Researcher: The site on this COX assembly mitochondrial protein from Cyclophyllidea mixes aromatic and aliphatic side chains with lysines and arginines. How does a minibinder cover the greasy surface while accommodating the charges?

The target is: MGNFLFKSDTLDFAVLPSEKIEGPLGLGFPDDDRLNNVEKETLIPALCMQHVRRNHCAKEWGELAECSKKWHWASVALCRKMFDDSMNCSKKILSDPEFQEEMRKRYLELRATYRSTGIEPKY

The starting binder, of 87 residues, is: MEEEEIKEEIKIFKEEVKKLVKRAKKSSNKESKKELLDDFDFFLFIVELIREEGGSDGSFLADVAEEMLIRILEELLDIDEDEEEEQ

Computed backbone of the complex, before any changes:
């Protein structure tokens, strides 16, 4: 957890194991609800943090981003309050079991779409 | 920008890193070390934001700063028995 690598609007399903080459397009079965360690520890957490940043804590993360654009390297001295606010908001949402279950279901829907179409869905 | 503004900002960043290292060397309990790790996470987060916004020049400085912070963090963890998220 605590992954800051939100560089893209899409999940990189190419990191899934090669033994998942069965299914309608050889990309795995769309209806499979099993999750491997990469999905549990990297892909789903990245989806969660992106969703929190864009939807639940957008104000806090936006204020931090504006502070860092103004102060650049000096942000470590001047933007700590905004970072703390962003992290406190994010931790509250990320720890909610209902949110965790909703994100797991959303991930499985995105994966099913990918396995059915071959197209990485945008989020 | 503004070479002079960047130099002043980097000077401030370096001073804050020095303060963080001094606190780390004085830290003796687990609560203090957790606060230090949170501070390192904040510094690394700022470095990542700069990398994303700064183009090729920003990426170079961000790579250097990140490596410096990681090396400092690794030395502090090697001195202590706490392994934190790695083991």
């Amino acid at each position: 957890m605590g992954n800051f690598l939100f560089k893209s609007d899409t999940l990189d399903f190419a990191v899934l194991p090669s033994e998942k080459i069965e299914g309608p397009l050889g990309l795995g079965f769309p209806d499979d609800d099993r999750l491997n360690n990469v999905e549990k520890e990297t892909l789903i957490p990245a989806l969660c943090m992106q969703h929190v940043r864009r939807n639940h804590c957008a104000k806090e993360w936006g204020e931090l981003a504006e502070c860092s654009k103004k102060w650049h390297w000096a942000s470590v001295a001047l933007c700590r309050k905004m970072f703390d606010d962003s992290m406190n908001c994010s931790k509250k949402i990320l720890s909610d079991p209902e949110f965790q279950e909703e994100m797991r279901k959303r991930y499985l829907e995105l994966r099913a779409t990918y396995r059915s179409t071959g197209i990485e869905p945008k989020y | 920008m503004e070479e002079e503004e960047i130099k002043e900002e980097i000077k401030i960043f370096k001073e804050e890193v020095k303060k963080l290292v001094k606190r780390a060397k004085k830290s003796s309990n687990k609560e203090s070390k957790k606060e230090l790790l949170d501070d390192f996470d904040f510094f690394l987060f700022i470095v990542e934001l700069i990398r994303e916004e700064g183009g090729s020049d920003g990426s170079f400085l961000a790579d250097v700063a990140e490596e410096m912070l990681i090396r400092i963090l690794e030395e502090l963890l090697d001195i202590d028995e706490d392994e934190e998220e790695e083991q």

Modeller: It starts with helix 2 lying across the site and helices 1 and 3 flanking target W73. All structures here are computed, and each effect reflects a prediction model's rating of the interface, not a measurement. Each design is made from, and compared with, the best so far, called the reference.

Researcher: What do I46->L and E53->D, both in binder helix 2, do?

Modeller: Predicted binding is weaker. In the reference, I46 rests against target S75 and V76, and E53 against target K69. The new design cannot be placed reliably, so its contacts are unknown. Either altered branching or a shorter reach could be responsible.

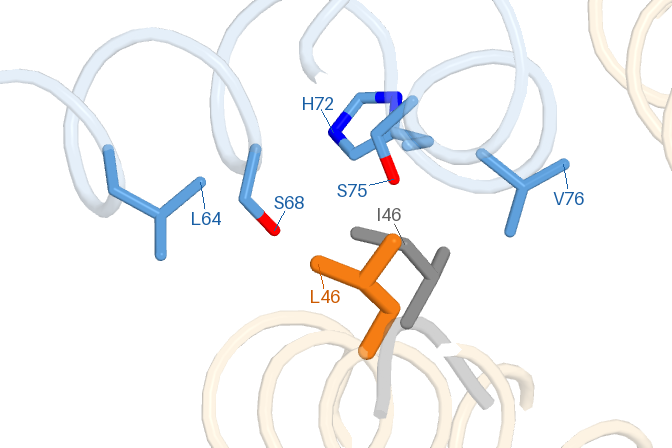
Binder I46->L near target S75 and V76, with the old side chain gray, the new one orange and target residues blue. The close-ups each come from a single predicted structure, whose polar contacts are dashed; the text goes by what most predictions agree on, which may be fewer bonds.

Researcher: And I50->Q, in the same helix?

Modeller: It ranks better and becomes the reference. Both side chains lie against target H72 and W73, so the contacts alone don't explain the gain. An amide may suit this partly polar spot better than a branched hydrocarbon.

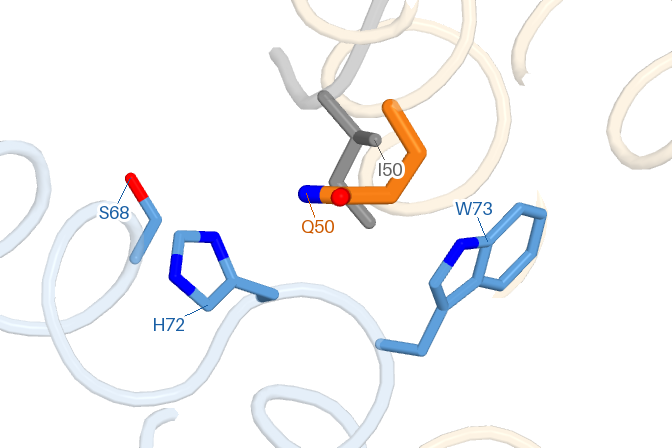
Binder I50->Q beside target S68, H72 and W73.

Researcher: What about F45->N with L49->V, also in helix 2?

Modeller: That is a far poorer predicted binder. F45 sits among target F6, W61, L64 and F83, while L49 only grazes target S68. No dependable pose emerges after the changes. Putting a small amide in a hydrophobic patch is the likelier cause, though the two changes aren't separated.

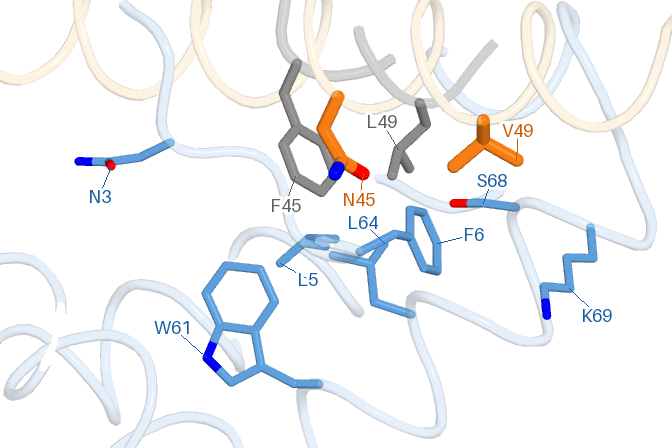
Binder F45->N and L49->V with target F6, W61, L64 and S68.

Researcher: How does E9->D in helix 1 fare alongside L44->V in helix 2?

Modeller: Predicted binding is essentially unchanged, so the reference stays. E9 touches target H72 and W73, whereas the shorter aspartate keeps only W73. Neither residue at binder position 44 makes a lasting contact. Binder Q50 gains a hydrogen bond to the target H72 backbone, with no net benefit.

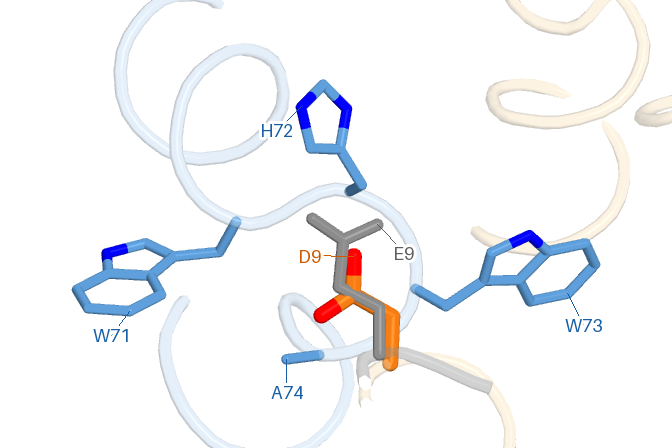
Binder E9->D near target H72 and W73.

Researcher: Suppose the binder takes E9->Q and Q50->Y together.

Modeller: The pair is strongly disfavored by the calculation. Both original residues contact target H72 and W73, and the altered binder has no trustworthy placement. A rigid tyrosine ring may crowd that spot, but the lost charge at position 9 could also matter.

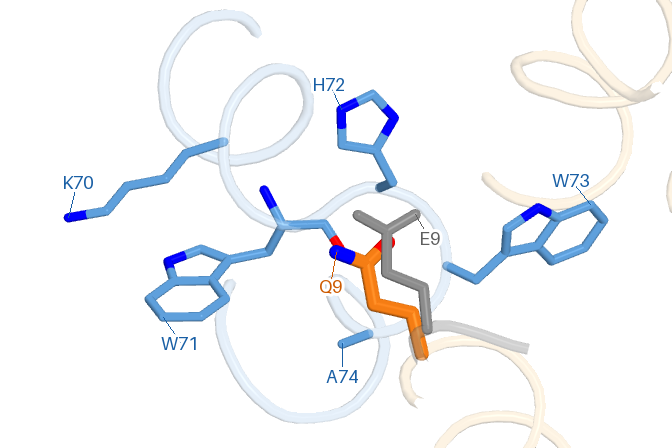
Binder E9->Q with target W71, H72, W73 and A74.

Researcher: What happens with F42->M and E48->D in helix 2?

Modeller: Predicted binding is reduced. F42 nestles against target V76, C79, R80 and F83, and methionine keeps all but C79. E48 forms a salt bridge with target K7, whereas aspartate merely brushes K7 and F6. The binder also shifts position. Poorer packing and the lost charge pair are both plausible causes.

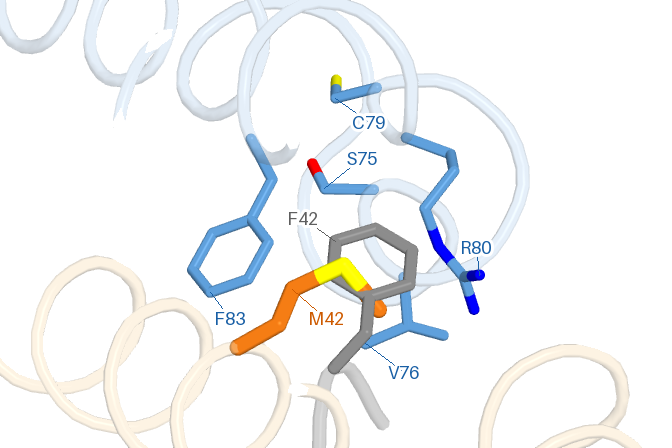
Binder F42->M among target V76, C79, R80 and F83.

Researcher: And F13->V in helix 1 with I46->V in helix 2?

Modeller: The design ranks far worse. F13 covers target W73 and V76, and I46 meets target S75 and V76. The new pose is too uncertain to read. Shrinking both side chains probably leaves the surface around V76 poorly covered, though neither change is isolated.

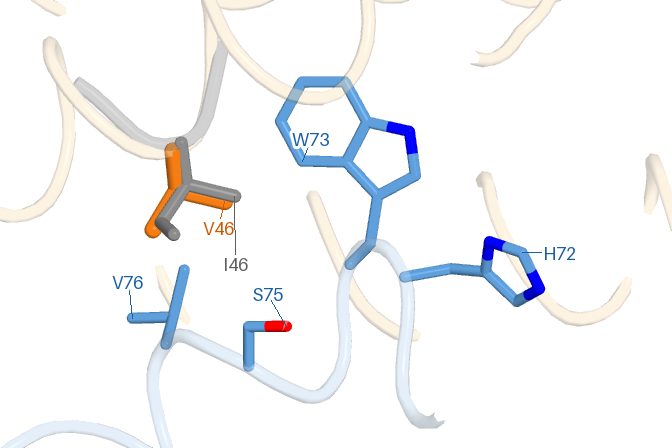
Binder I46->V next to target S75 and V76.

Researcher: What about D38->Y in helix 2 and L77->M in helix 3?

Modeller: Predicted binding is much stronger, and both changes enter the reference. D38 hardly reaches target R80, but tyrosine lies against target R80, F83 and M87 and hydrogen-bonds to D84. Binder position 77 has no persistent contact either way. Elsewhere, binder L49 settles against target S68, and binder Q50 hydrogen-bonds to S68 and the H72 backbone. Tyrosine plausibly contributes most, offering a ring to the greasy surface and a hydroxyl to the acid, but it isn't assessed alone.

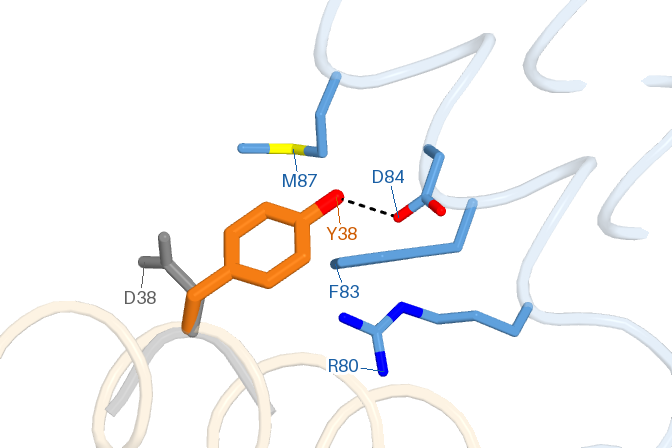
Binder D38->Y with target R80, F83, D84 and M87, the old binder overlaid on the new pose.

Researcher: What does E9->M do by itself in helix 1?

Modeller: It ranks about level and isn't kept. Methionine retains target H72 and trades W73 for W71 and A74. This suggests that the binder's negative charge here is dispensable.

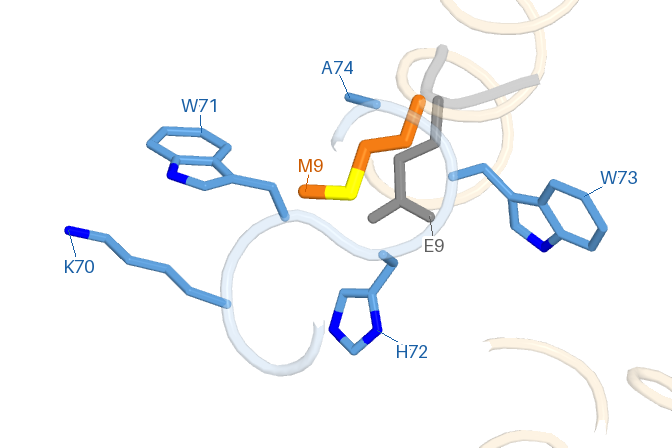
Binder E9->M beside target W71, H72, W73 and A74.

Researcher: And Q50->H alone, in helix 2?

Modeller: Predicted binding is much weaker. Histidine still touches target H72 and W73, but a hydrogen bond to W73 replaces glutamine's bonds to S68 and the H72 backbone. Binder L61 also loses contact with W73. The inference is that polarity isn't enough, and that the flexible amide fits in a way the ring cannot.

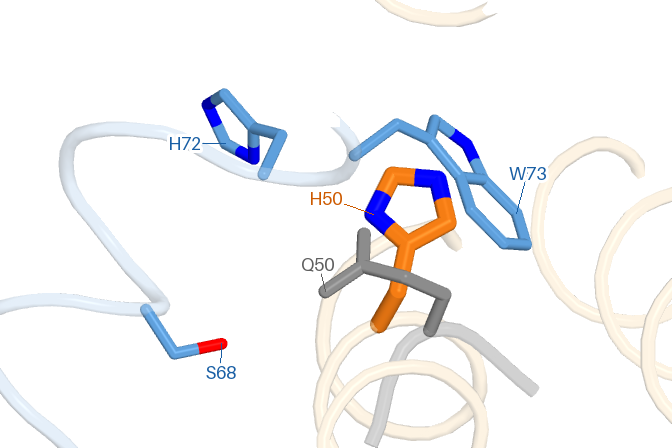
Binder Q50->H near target S68, H72 and W73.

Researcher: How about L61->Y in helix 3?

Modeller: The calculation has no real preference, so leucine stays. Either residue leans on target W73. Binder E52 gains a salt bridge with target K7, while binder F45 loses target F6. The larger ring brings no evident advantage.

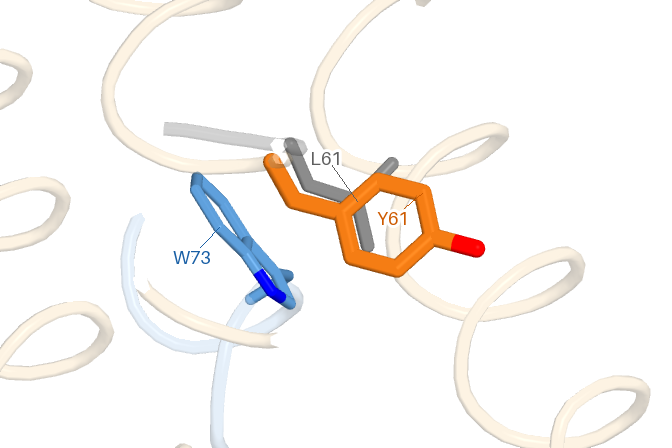
Binder L61->Y against target W73.

Researcher: What if I12->Y in helix 1 accompanies Q50->H?

Modeller: This is a much poorer predicted binder. Position 12 contacts target A74 either way. Histidine hydrogen-bonds to the target backbone at H72 and W73 but lacks the bond to S68. Binder M1 and E9 lose target H72, and binder F45 loses target F83. Since Q50->H alone is so costly, it probably explains this too.

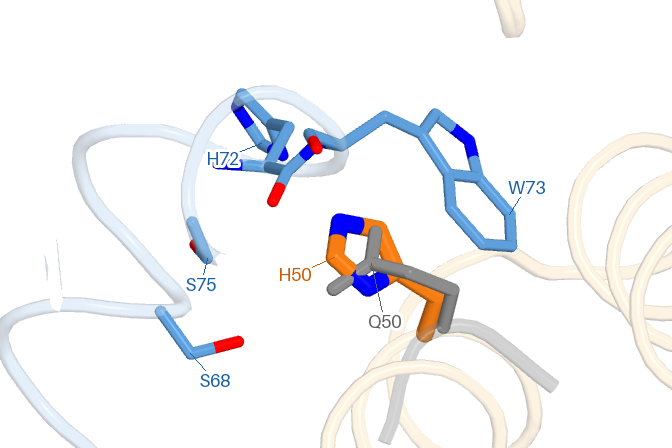
Binder Q50->H with target S68, H72, W73 and S75.

Researcher: What follows from D39->Q in helix 2 and A62->L in helix 3?

Modeller: Predicted binding is sharply reduced. The D39 salt bridge to target R80 becomes a hydrogen bond from a neutral amide. Leucine presses on target W73, which alanine only skims. Binder L49 loses target S68, and binder Q50 loses its bond to the H72 backbone. Lost charge pairing, crowding near W73, or both could account for it.

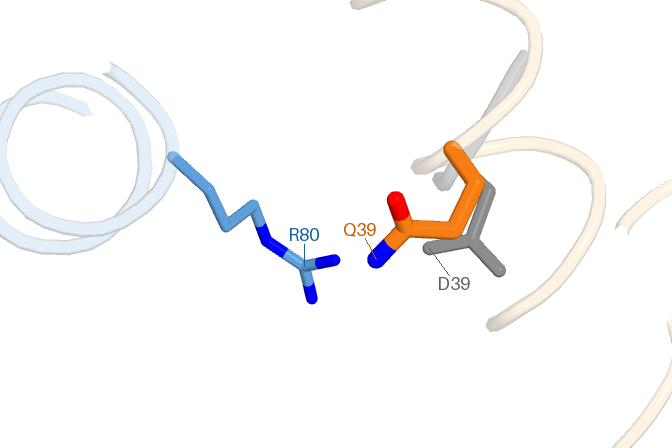
Binder D39->Q facing target R80.

Researcher: And L37->E with F45->Y, both in helix 2?

Modeller: Predicted binding is improved, and this design becomes the reference. Position 37 has no stable target contact before or after. Tyrosine at 45 keeps target F6, W61 and L64 but gives up F4 and F83. Binder E66 gains a salt bridge with target K7, and binder M1 leaves target H72. The new bridge may help, but these contacts don't show which change is responsible.

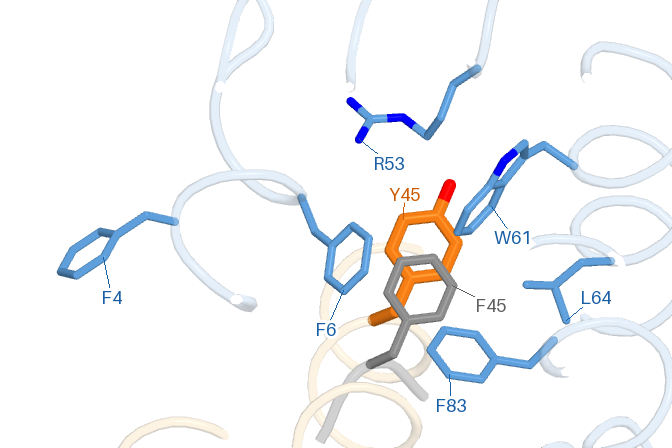
Binder F45->Y among target F4, F6, W61, L64 and F83.

Researcher: What does A65->V do in helix 3?

Modeller: Predicted binding is about the same, and alanine is retained. Both residues touch target W73. Binder E53 gains a hydrogen bond to target H72, and binder R51 is no longer near the like charge of target K7, yet this yields no clear advantage.

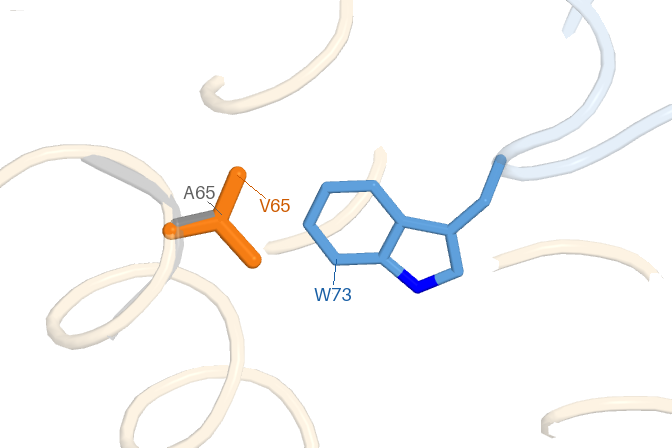
Binder A65->V beside target W73.

Researcher: And I12->V in helix 1?

Modeller: It ranks alongside the reference and isn't adopted. Valine preserves the contact with target A74, so isoleucine's extra carbon seems unnecessary. Binder E53 again picks up a hydrogen bond to target H72.

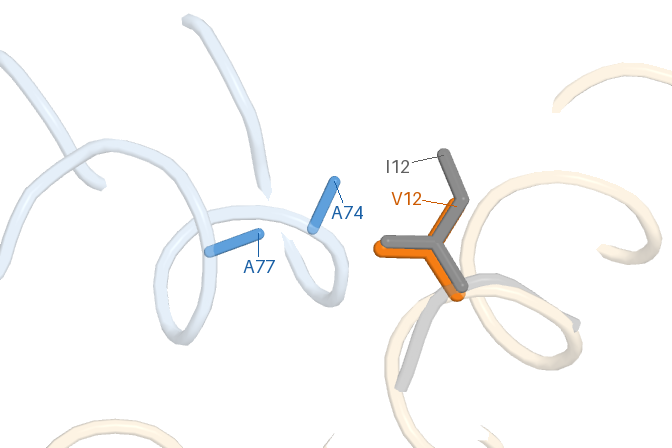
Binder I12->V near target A74 and A77.

Researcher: Which design is best overall?

Modeller: The one carrying L37->E, D38->Y, F45->Y, I50->Q and L77->M. It is a far better predicted binder than the start, and its interface is modelled with confidence.

Its sequence is: MEEEEIKEEIKIFKEEVKKLVKRAKKSSNKESKKELEYDFDFFLYIVELQREEGGSDGSFLADVAEEMLIRILEELMDIDEDEEEEQ

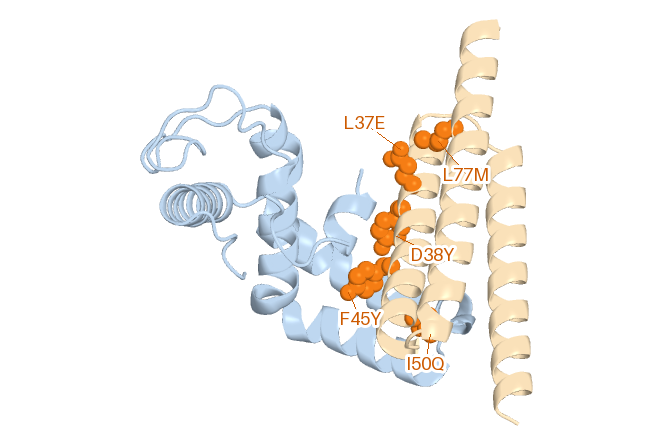
The whole final complex, with the target pale blue, the binder pale orange and side chains that differ from the start as orange spheres.

Researcher: So what does this target want from a binder?

Modeller: The predictions favor a substantial hydrophobic face: binder F13, F42 and I46 around target V76, and an aromatic ring at binder position 45 against target F6, W61 and L64. Beside that face they favor binder Y38, reaching target F83, M87 and D84, and an acid at binder position 39, paired with target R80. These preferences are inferred from paired changes. The clearest single preference is for glutamine at binder position 50, which in the best design links target S68 and the H72 backbone.

The calculation disfavors designs with a ring at position 50, smaller or reshaped residues in the hydrophobic face, or broken salt bridges to target R80 or K7. Binder positions 9, 12, 61 and 65 each tolerate some substitution, without a predicted gain.